The target is an endonuclease from the Parcubacteria group.

Target sequence: MAVIGGKATSPKAARGVSGIRKDIDDETCFYSRWEANIARVFNFERIAWVHQPQRFSLGSHTYTPDFFLPDRGVYVEVKNYWNAYSLERDTKFRALYPNIPLRVISKKEYMKLQSLYAKDIKNWEYINSDWPESV

Starting nanobody binder, numbered sequentially along the chain: QVQLVESGGGLVQAGGSLRLSCAASGFTISNRFMAWYRQAPGKEREWVAAINYDGSSKKYADSVKGRFTISRDNAKNTVYLQMNSLKPEDTAVYYCYVVLPEPYWGQGTQVTVSA

Modelled complex:
């Protein structure tokens, strides 16, 4: 098994950040700050999105991408980092559903989006990256 | 066999209301997002509304926000589009949409809004 979330040593990781952000939407409960910020980017660019759109069967378990973008016909997964579980899940999904577009927004792409949008989006939620993360 | 059957379309005066239904058969909608699209004569098909698998996320195109409401009844395997305050610009064929491993479209139901 490749490196997993056990490398995360930050005491300010996104724990306890799930909830409704009324600046984004009155009803959607987001599970992380990254997920919420990506929805803020979608709103800023007027990109329609459906949160937690669909459960896909991967055999003995299911996978629910974070978003579907109906105008673009693409699913979106926001991925803080890859571990053996998430890599296996992505591999299985692509093998079972080769014709379904899935875009993964990894840490590198997320940080680029943050640099482009955070100043223009008043309620942007920063993850405190000044904590000592030895990863 | 997979089917999506839309119903509830018709002719209505501006300001009126219609409720569209999309009955699914050959699969269950319980784990799937569902959407409505529409196509007016001479235009490309455009997205109208979408609802995630349990109804906790609903989204609407700007042109219909506040006037249309999408809903689902998983027990009846059916998705609805309540259309209020209809305008002539809403005239189109309305299609129900789902992704199984591949996209499936219904046959569509005509909505015509007269001035």
């Amino acid at each position: 098994m490749a490196v997993i979330g056990g490398k995360a040593t930050s005491p300010k990781a996104a724990r306890g950040v799930s909830g409704i952000r009324k600046d984004i939407d009155d009803e959607t409960c987001f599970y992380s700050r990254w997920e919420a910020n990506i929805a803020r980017v979608f709103n800023f660019e007027r990109i329609a999105w459906v949160h937690q759109p669909q459960r896909f069967s991967l055999g003995s378990h299911t996978y629910t991408p974070d978003f579907f973008l109906p105008d673009r016909g693409v699913y979106v997964e926001v991925k803080n980092y890859w571990n053996a579980y998430s890599l296996e899940r992505d591999t299985k999904f692509r093998a079972l559903y080769p014709n379904i577009p899935l875009r993964v927004i990894s840490k590198k792409e997320y940080m680029k989006l943050q640099s482009l949008y955070a100043k223009d989006i008043k309620n942007w939620e920063y993850i405190n990256s000044d904590w000592p993360e030895s990863v | 066999q997979v089917q999506l059957v839309e119903s509830g379309g018709g002719l209505v005066q501006a300001g009126g209301s219609l409720r569209l239904s999309c009955a699914a058969s050959g699969f269950t909608i319980s784990n799937r997002f569902m959407a409505w699209y529409r196509q007016a004569p001479g235009k490309e098909r455009e997205w109208v509304a979408a609802i995630n698998y349990d109804g906790s996320s609903k989204k609407y195109a700007d042109s219909v926000k506040g006037r249309f409401t999408i809903s689902r009844d998983n027990a009846k395997n059916t998705v609805y589009l309540q259309m209020n305050s209809l305008k002539p610009e809403d005239t189109a064929v309305y299609y129900c949409y789902v992704v199984l491993p591949e996209p499936y479209w219904g046959q569509g139901t005509q909505v015509t809004v007269s001035a």

All structures and binding effects described here are computed predictions, not measurements.

## Mutant 1: Y53F

Binder Tyr53, in CDR2, lies against target residues Gln52 to Arg55 and hydrogen-bonds to Arg55 and the Pro53 backbone. Y53F is predicted to have essentially no effect on binding and is not retained. Phe53 loses the Arg55 bond but keeps the backbone bond and still touches Gln52 and Arg55, suggesting that the hydroxyl is dispensable.

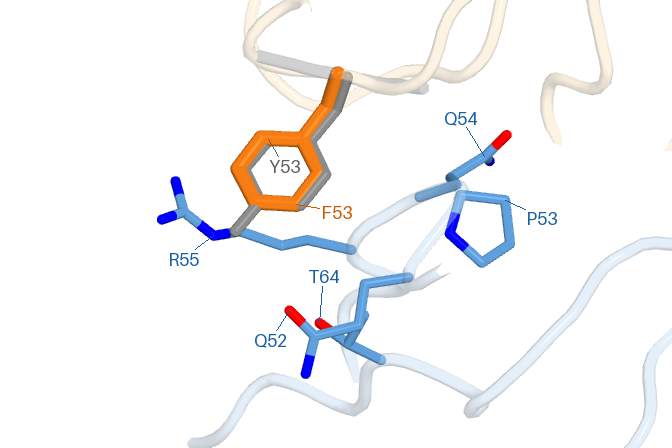
Y53F beside target Gln52 to Arg55, with the old side chain gray, the new one orange and target residues blue. These views use one predicted model apiece and draw its polar contacts as dashes; a bond that most other predictions lack is treated as absent in the text.

## Mutant 2: V99Y

In CDR3, binder Val99 rests against target Ile100. The V99Y mutation severely compromises predicted affinity and is dropped. No reliable complex emerges, perhaps because tyrosine is too large for this site.

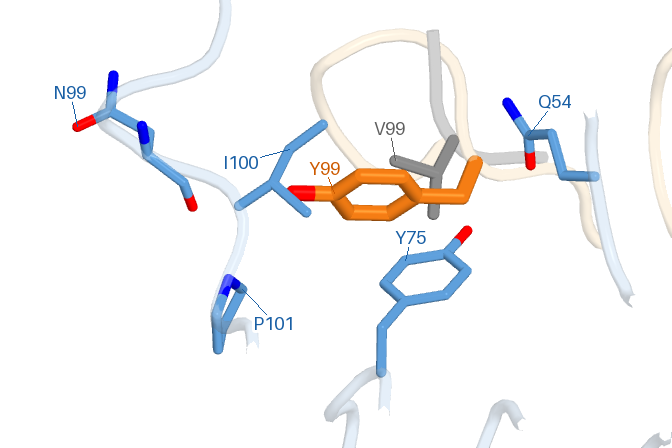
V99Y with target Gln54, Tyr75 and Ile100.

## Mutant 3: Y53S+S56V

Binder Tyr53 covers the target's Gln52 to Arg55 stretch, whereas Ser56, also in CDR2, has no persistent contact. Y53S+S56V strongly disfavors modelled binding and is discarded. The binder's placement becomes uncertain. Loss of the ring is a plausible cause, although this mutant cannot separate the swaps.

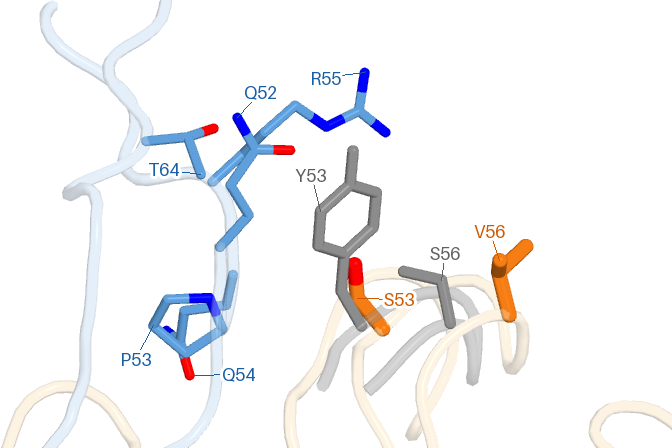
Y53S+S56V near target Gln52 to Arg55.

## Mutant 4: S56D+S57R

Next to the noncontacting Ser56, binder Ser57 touches target His51 and hydrogen-bonds to its backbone. S56D+S57R is predicted to weaken binding greatly and is not kept. With no dependable arrangement to inspect, either the new charges or the bulk of arginine could be responsible.

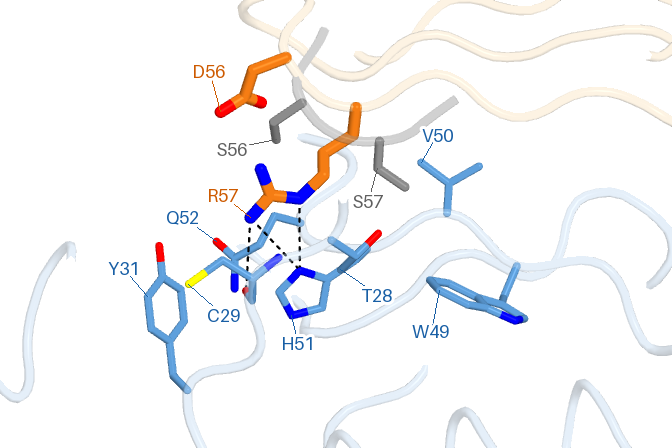
S56D+S57R near target Thr28 and Trp49 to Gln52.

## Mutant 5: I51L+S57G

In the binder's CDR2, Ile51 grazes target Val50 and Ser57 bonds to target His51. The I51L+S57G pair spares computed affinity but is not adopted. Neither new residue holds a lasting contact, binder Asn31 lets go of target Arg55, and binder Phe33 reaches target Gln54. The Ser57 hydrogen bond therefore appears nonessential.

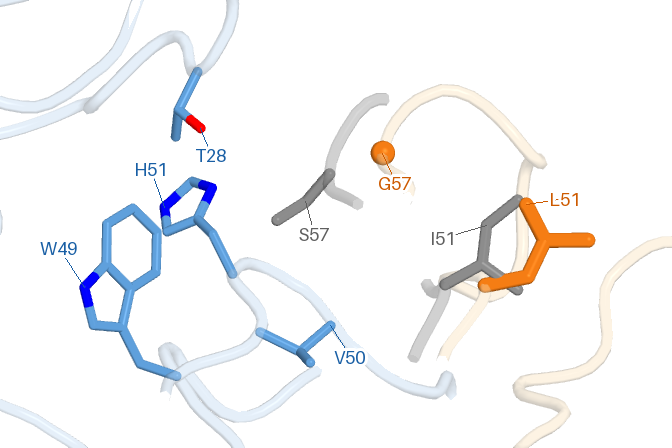
I51L+S57G with target Thr28, Val50 and His51.

## Mutant 6: R32G+V99L

Binder Arg32, in CDR1, leans on target Gln54, and binder Val99 on target Ile100. R32G+V99L disfavors predicted binding and is dropped. Gly32 only brushes target Pro53 and Gln54. Leu99 meets target Phe68 and Tyr75 and makes a backbone hydrogen bond to Gln54, while binder Pro101 gains target Phe56. Glycine's flexibility or leucine's different fit may outweigh these additions.

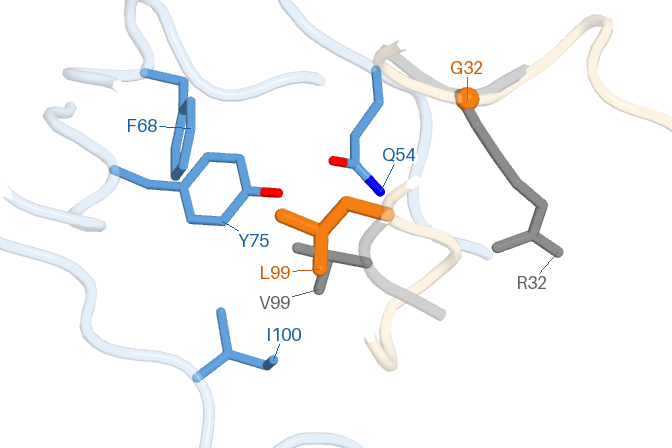
R32G+V99L with target Gln54, Phe68, Tyr75 and Ile100.

## Mutant 7: S57D

Binder Ser57 sits against target His51, bonded to its backbone. S57D has no appreciable effect on modelled binding, so the starting sequence remains the best design so far. Asp57 preserves the bond but brings a negative charge near target Asp25, which may offset any benefit.

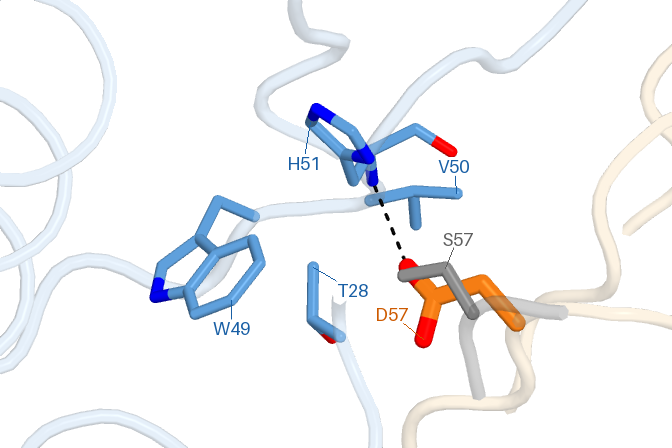
S57D with target Thr28, Trp49, Val50 and His51.

## Mutant 8: R32E+S57N

Binder Arg32 contacts target Gln54, and binder Ser57 contacts target His51. The R32E+S57N combination boosts predicted affinity and becomes the best design so far. Glu32 hydrogen-bonds to Gln54, while Asn57 keeps the His51 contacts and bonds to target Thr28. Binder Lys59 also bonds to Thr28, and binder Phe33 touches Gln54. The added polar contacts probably help, with asparagine avoiding aspartate's charge, but neither swap can be credited alone.

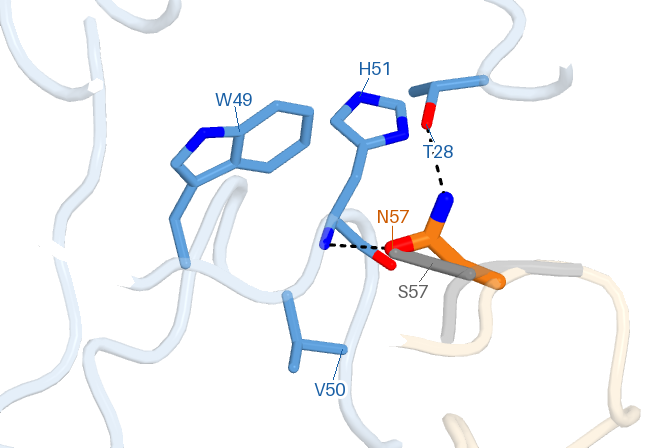
The S57N swap with target Thr28, Trp49, Val50 and His51.

## Mutant 9: N31Q+Y53S

Binder Asn31, in CDR1, touches target Arg55 and pairs with its backbone, while binder Tyr53 lies along target Gln54 and Arg55. N31Q+Y53S heavily disfavors computed binding and is set aside. The complex is poorly defined, possibly because both swaps disturb the surroundings of Arg55.

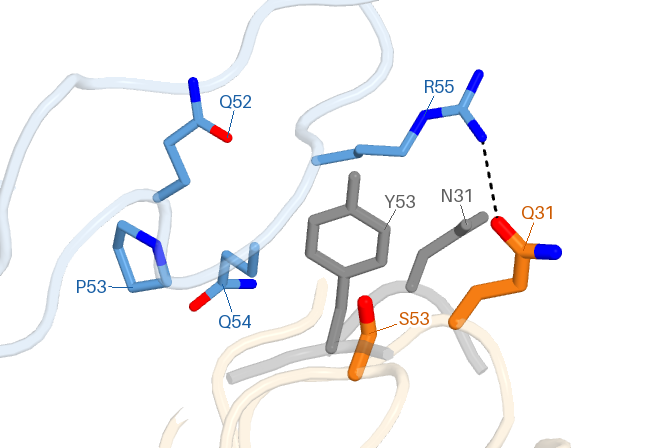
N31Q+Y53S near target Gln52 to Arg55.

## Mutant 10: Y53S

Binder Tyr53, which pairs with the target Pro53 backbone and covers Gln54 and Arg55, is now changed alone. Y53S sharply weakens predicted binding and is discarded. Again no trustworthy complex forms. Serine presumably cannot replace the ring's broad surface, and this swap could by itself account for mutants 3 and 9.

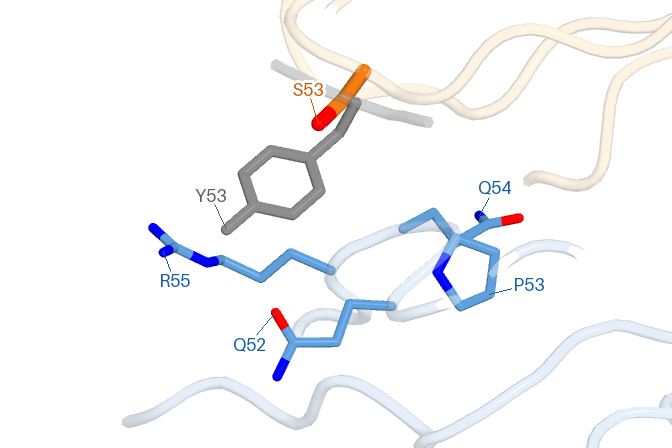
Y53S beside target Gln52 to Arg55.

## Mutant 11: Y97V

Binder Tyr97, at the base of CDR3, makes only glancing contact with target Phe68. The Y97V mutation greatly compromises modelled affinity and is not retained. Val97 has no stable target contact. So small a loss hardly explains the result, and tyrosine may also support the binder's own structure.

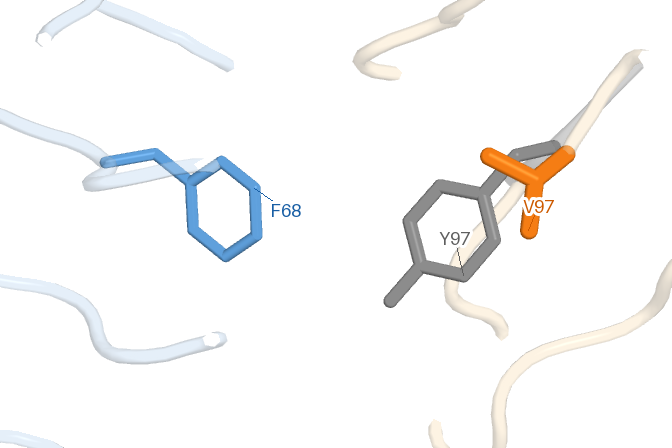
Y97V with target Phe68.

## Mutant 12: F33L

In CDR1, binder Phe33 nestles among target Val50, Pro53, Gln54 and Phe68. F33L is predicted to favor binding and joins R32E+S57N in the best design so far. Leu33 touches the same residues, so the contacts alone do not explain the gain. A smaller aliphatic side chain may fit this largely hydrophobic patch more comfortably.

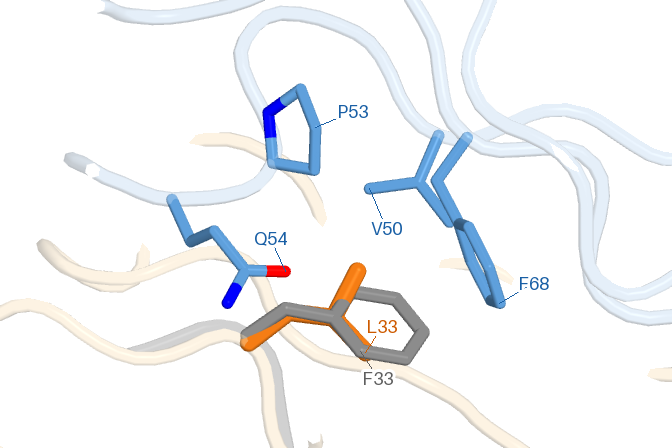
F33L among target Val50, Pro53, Gln54 and Phe68.

## Mutant 13: Y53E

Binder Tyr53 rests on target Gln54 and Arg55 and bonds to the Pro53 backbone. Y53E is expected to weaken binding substantially and is dropped. Glu53 keeps these contacts and even forms a salt bridge with Arg55, while binder Asn57 reaches target Val50. Given the serine and phenylalanine results, an aromatic face seems to matter more here than charge pairing.

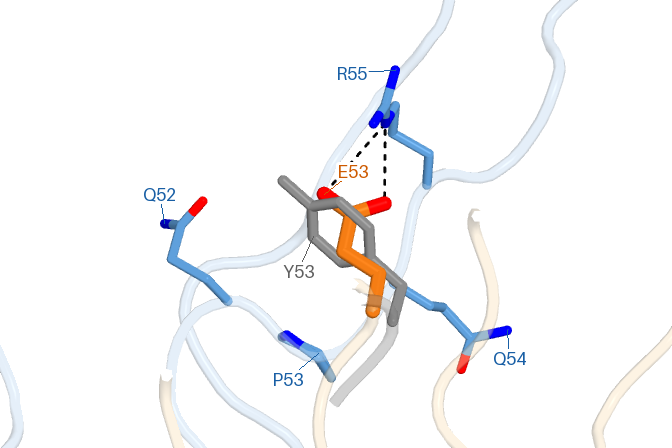
Y53E beside target Gln52 to Arg55.

## Mutant 14: P101N

Binder Pro101, in CDR3, sits against target Tyr97. The P101N mutation boosts computed affinity and is added to the best design so far. Asn101 only skims target Tyr97, Asn99 and Ile100, but binder Tyr97 now settles against target Phe68 and binder Val99 against target Tyr75. Removing proline's backbone constraint may let the loop seat these neighbors better.

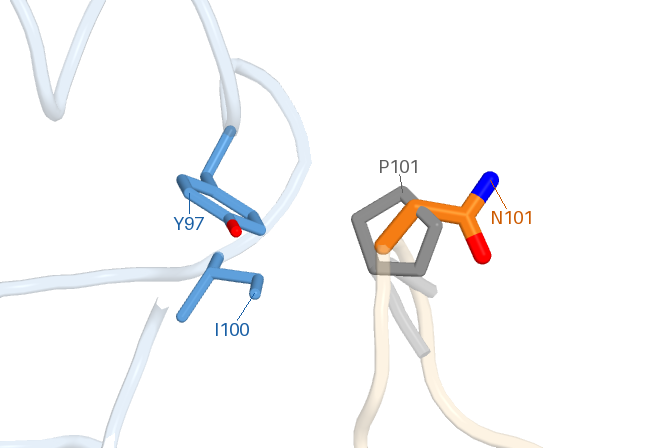
P101N with target Tyr97 and Ile100.

## Mutant 15: E32W

Binder Glu32 hydrogen-bonds to target Gln54. E32W has a roughly neutral influence on predicted binding and is not adopted. Trp32 lies against target Gln54 and Phe56, and binder Asn57 gains target Val50. The added surface apparently makes up for the lost bond, so a negative charge seems unnecessary here.

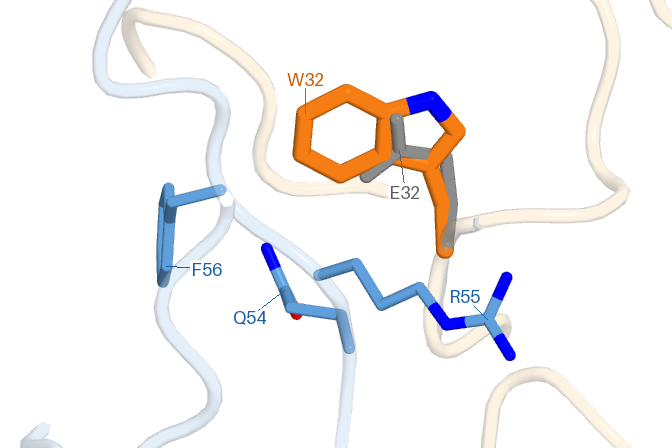
E32W with target Gln54, Arg55 and Phe56.

## Mutant 16: L33I

Binder Leu33 contacts target Val50, Pro53, Gln54 and Phe68 and pairs with the Pro53 backbone. L33I has little or no effect on modelled binding, and leucine stays. Ile33 reproduces these interactions, and binder Asn57 again touches target Val50. The patch seems to accept either branching pattern at this size.

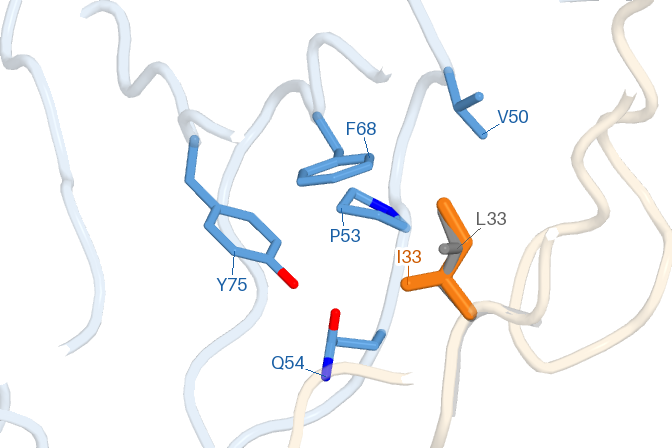
L33I among target Val50, Pro53, Gln54, Phe68 and Tyr75.

## Mutant 17: Y53F

In the best design so far, binder Tyr53 touches target Gln52, Gln54 and Arg55 and bonds to the Pro53 backbone. The Y53F mutation is predicted to spare affinity and is not carried forward. Phe53 keeps all these contacts, again pointing to the ring as the useful feature.

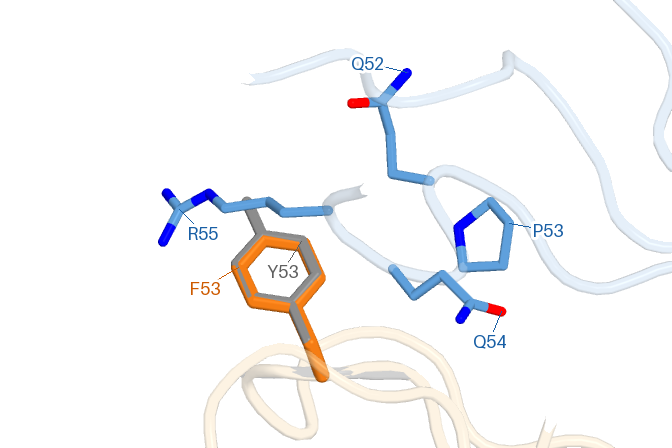
Y53F beside target Gln52 to Arg55.

## Final design

The best design overall carries R32E+F33L+S57N+P101N. Its interface is modelled with confidence, and its predicted binding is far better than that of the starting nanobody.

Final sequence: QVQLVESGGGLVQAGGSLRLSCAASGFTISNELMAWYRQAPGKEREWVAAINYDGSNKKYADSVKGRFTISRDNAKNTVYLQMNSLKPEDTAVYYCYVVLNEPYWGQGTQVTVSA

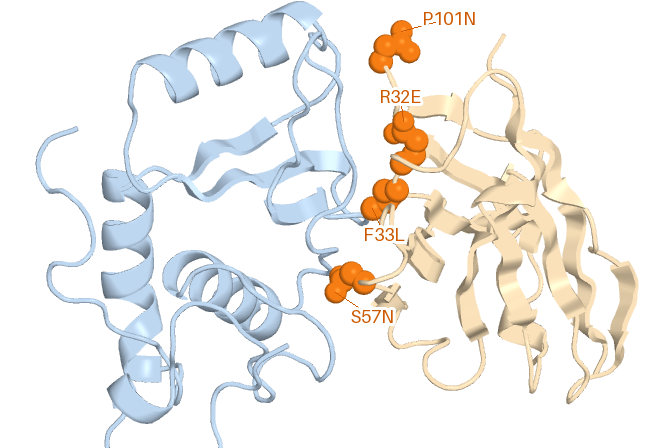
The final complex, with the target pale blue, the binder pale orange and side chains that differ from the start as orange spheres.

The predictions favor a binder that follows the target's Val50 to Arg55 segment, with backbone hydrogen bonds from binder positions 31, 33 and 53. Position 53 does best with an aromatic ring, either tyrosine or phenylalanine, and position 33 with leucine or isoleucine against target Val50, Pro53 and Phe68. Binder position 32 accepts glutamate or tryptophan beside target Gln54, and Asn57, tested only together with Glu32, offers neutral hydrogen bonding to target Thr28 and His51.

In CDR3, the favored arrangement is binder Tyr97 against target Phe68, a compact Val99 against target Tyr75 and Ile100, and asparagine in place of proline at 101. Several binder contacts persist but were never varied: Tyr37 and Trp47 with target Pro70, Asn52 with the target His51 and Gln52 backbone, and the Lys59 salt bridge with target Asp25.

The predictions argue against serine or glutamate at binder position 53, valine at 97, tyrosine at 99, and the pairs S56D+S57R and R32G+V99L. On this surface, an extra contact or salt bridge does not by itself ensure better predicted binding.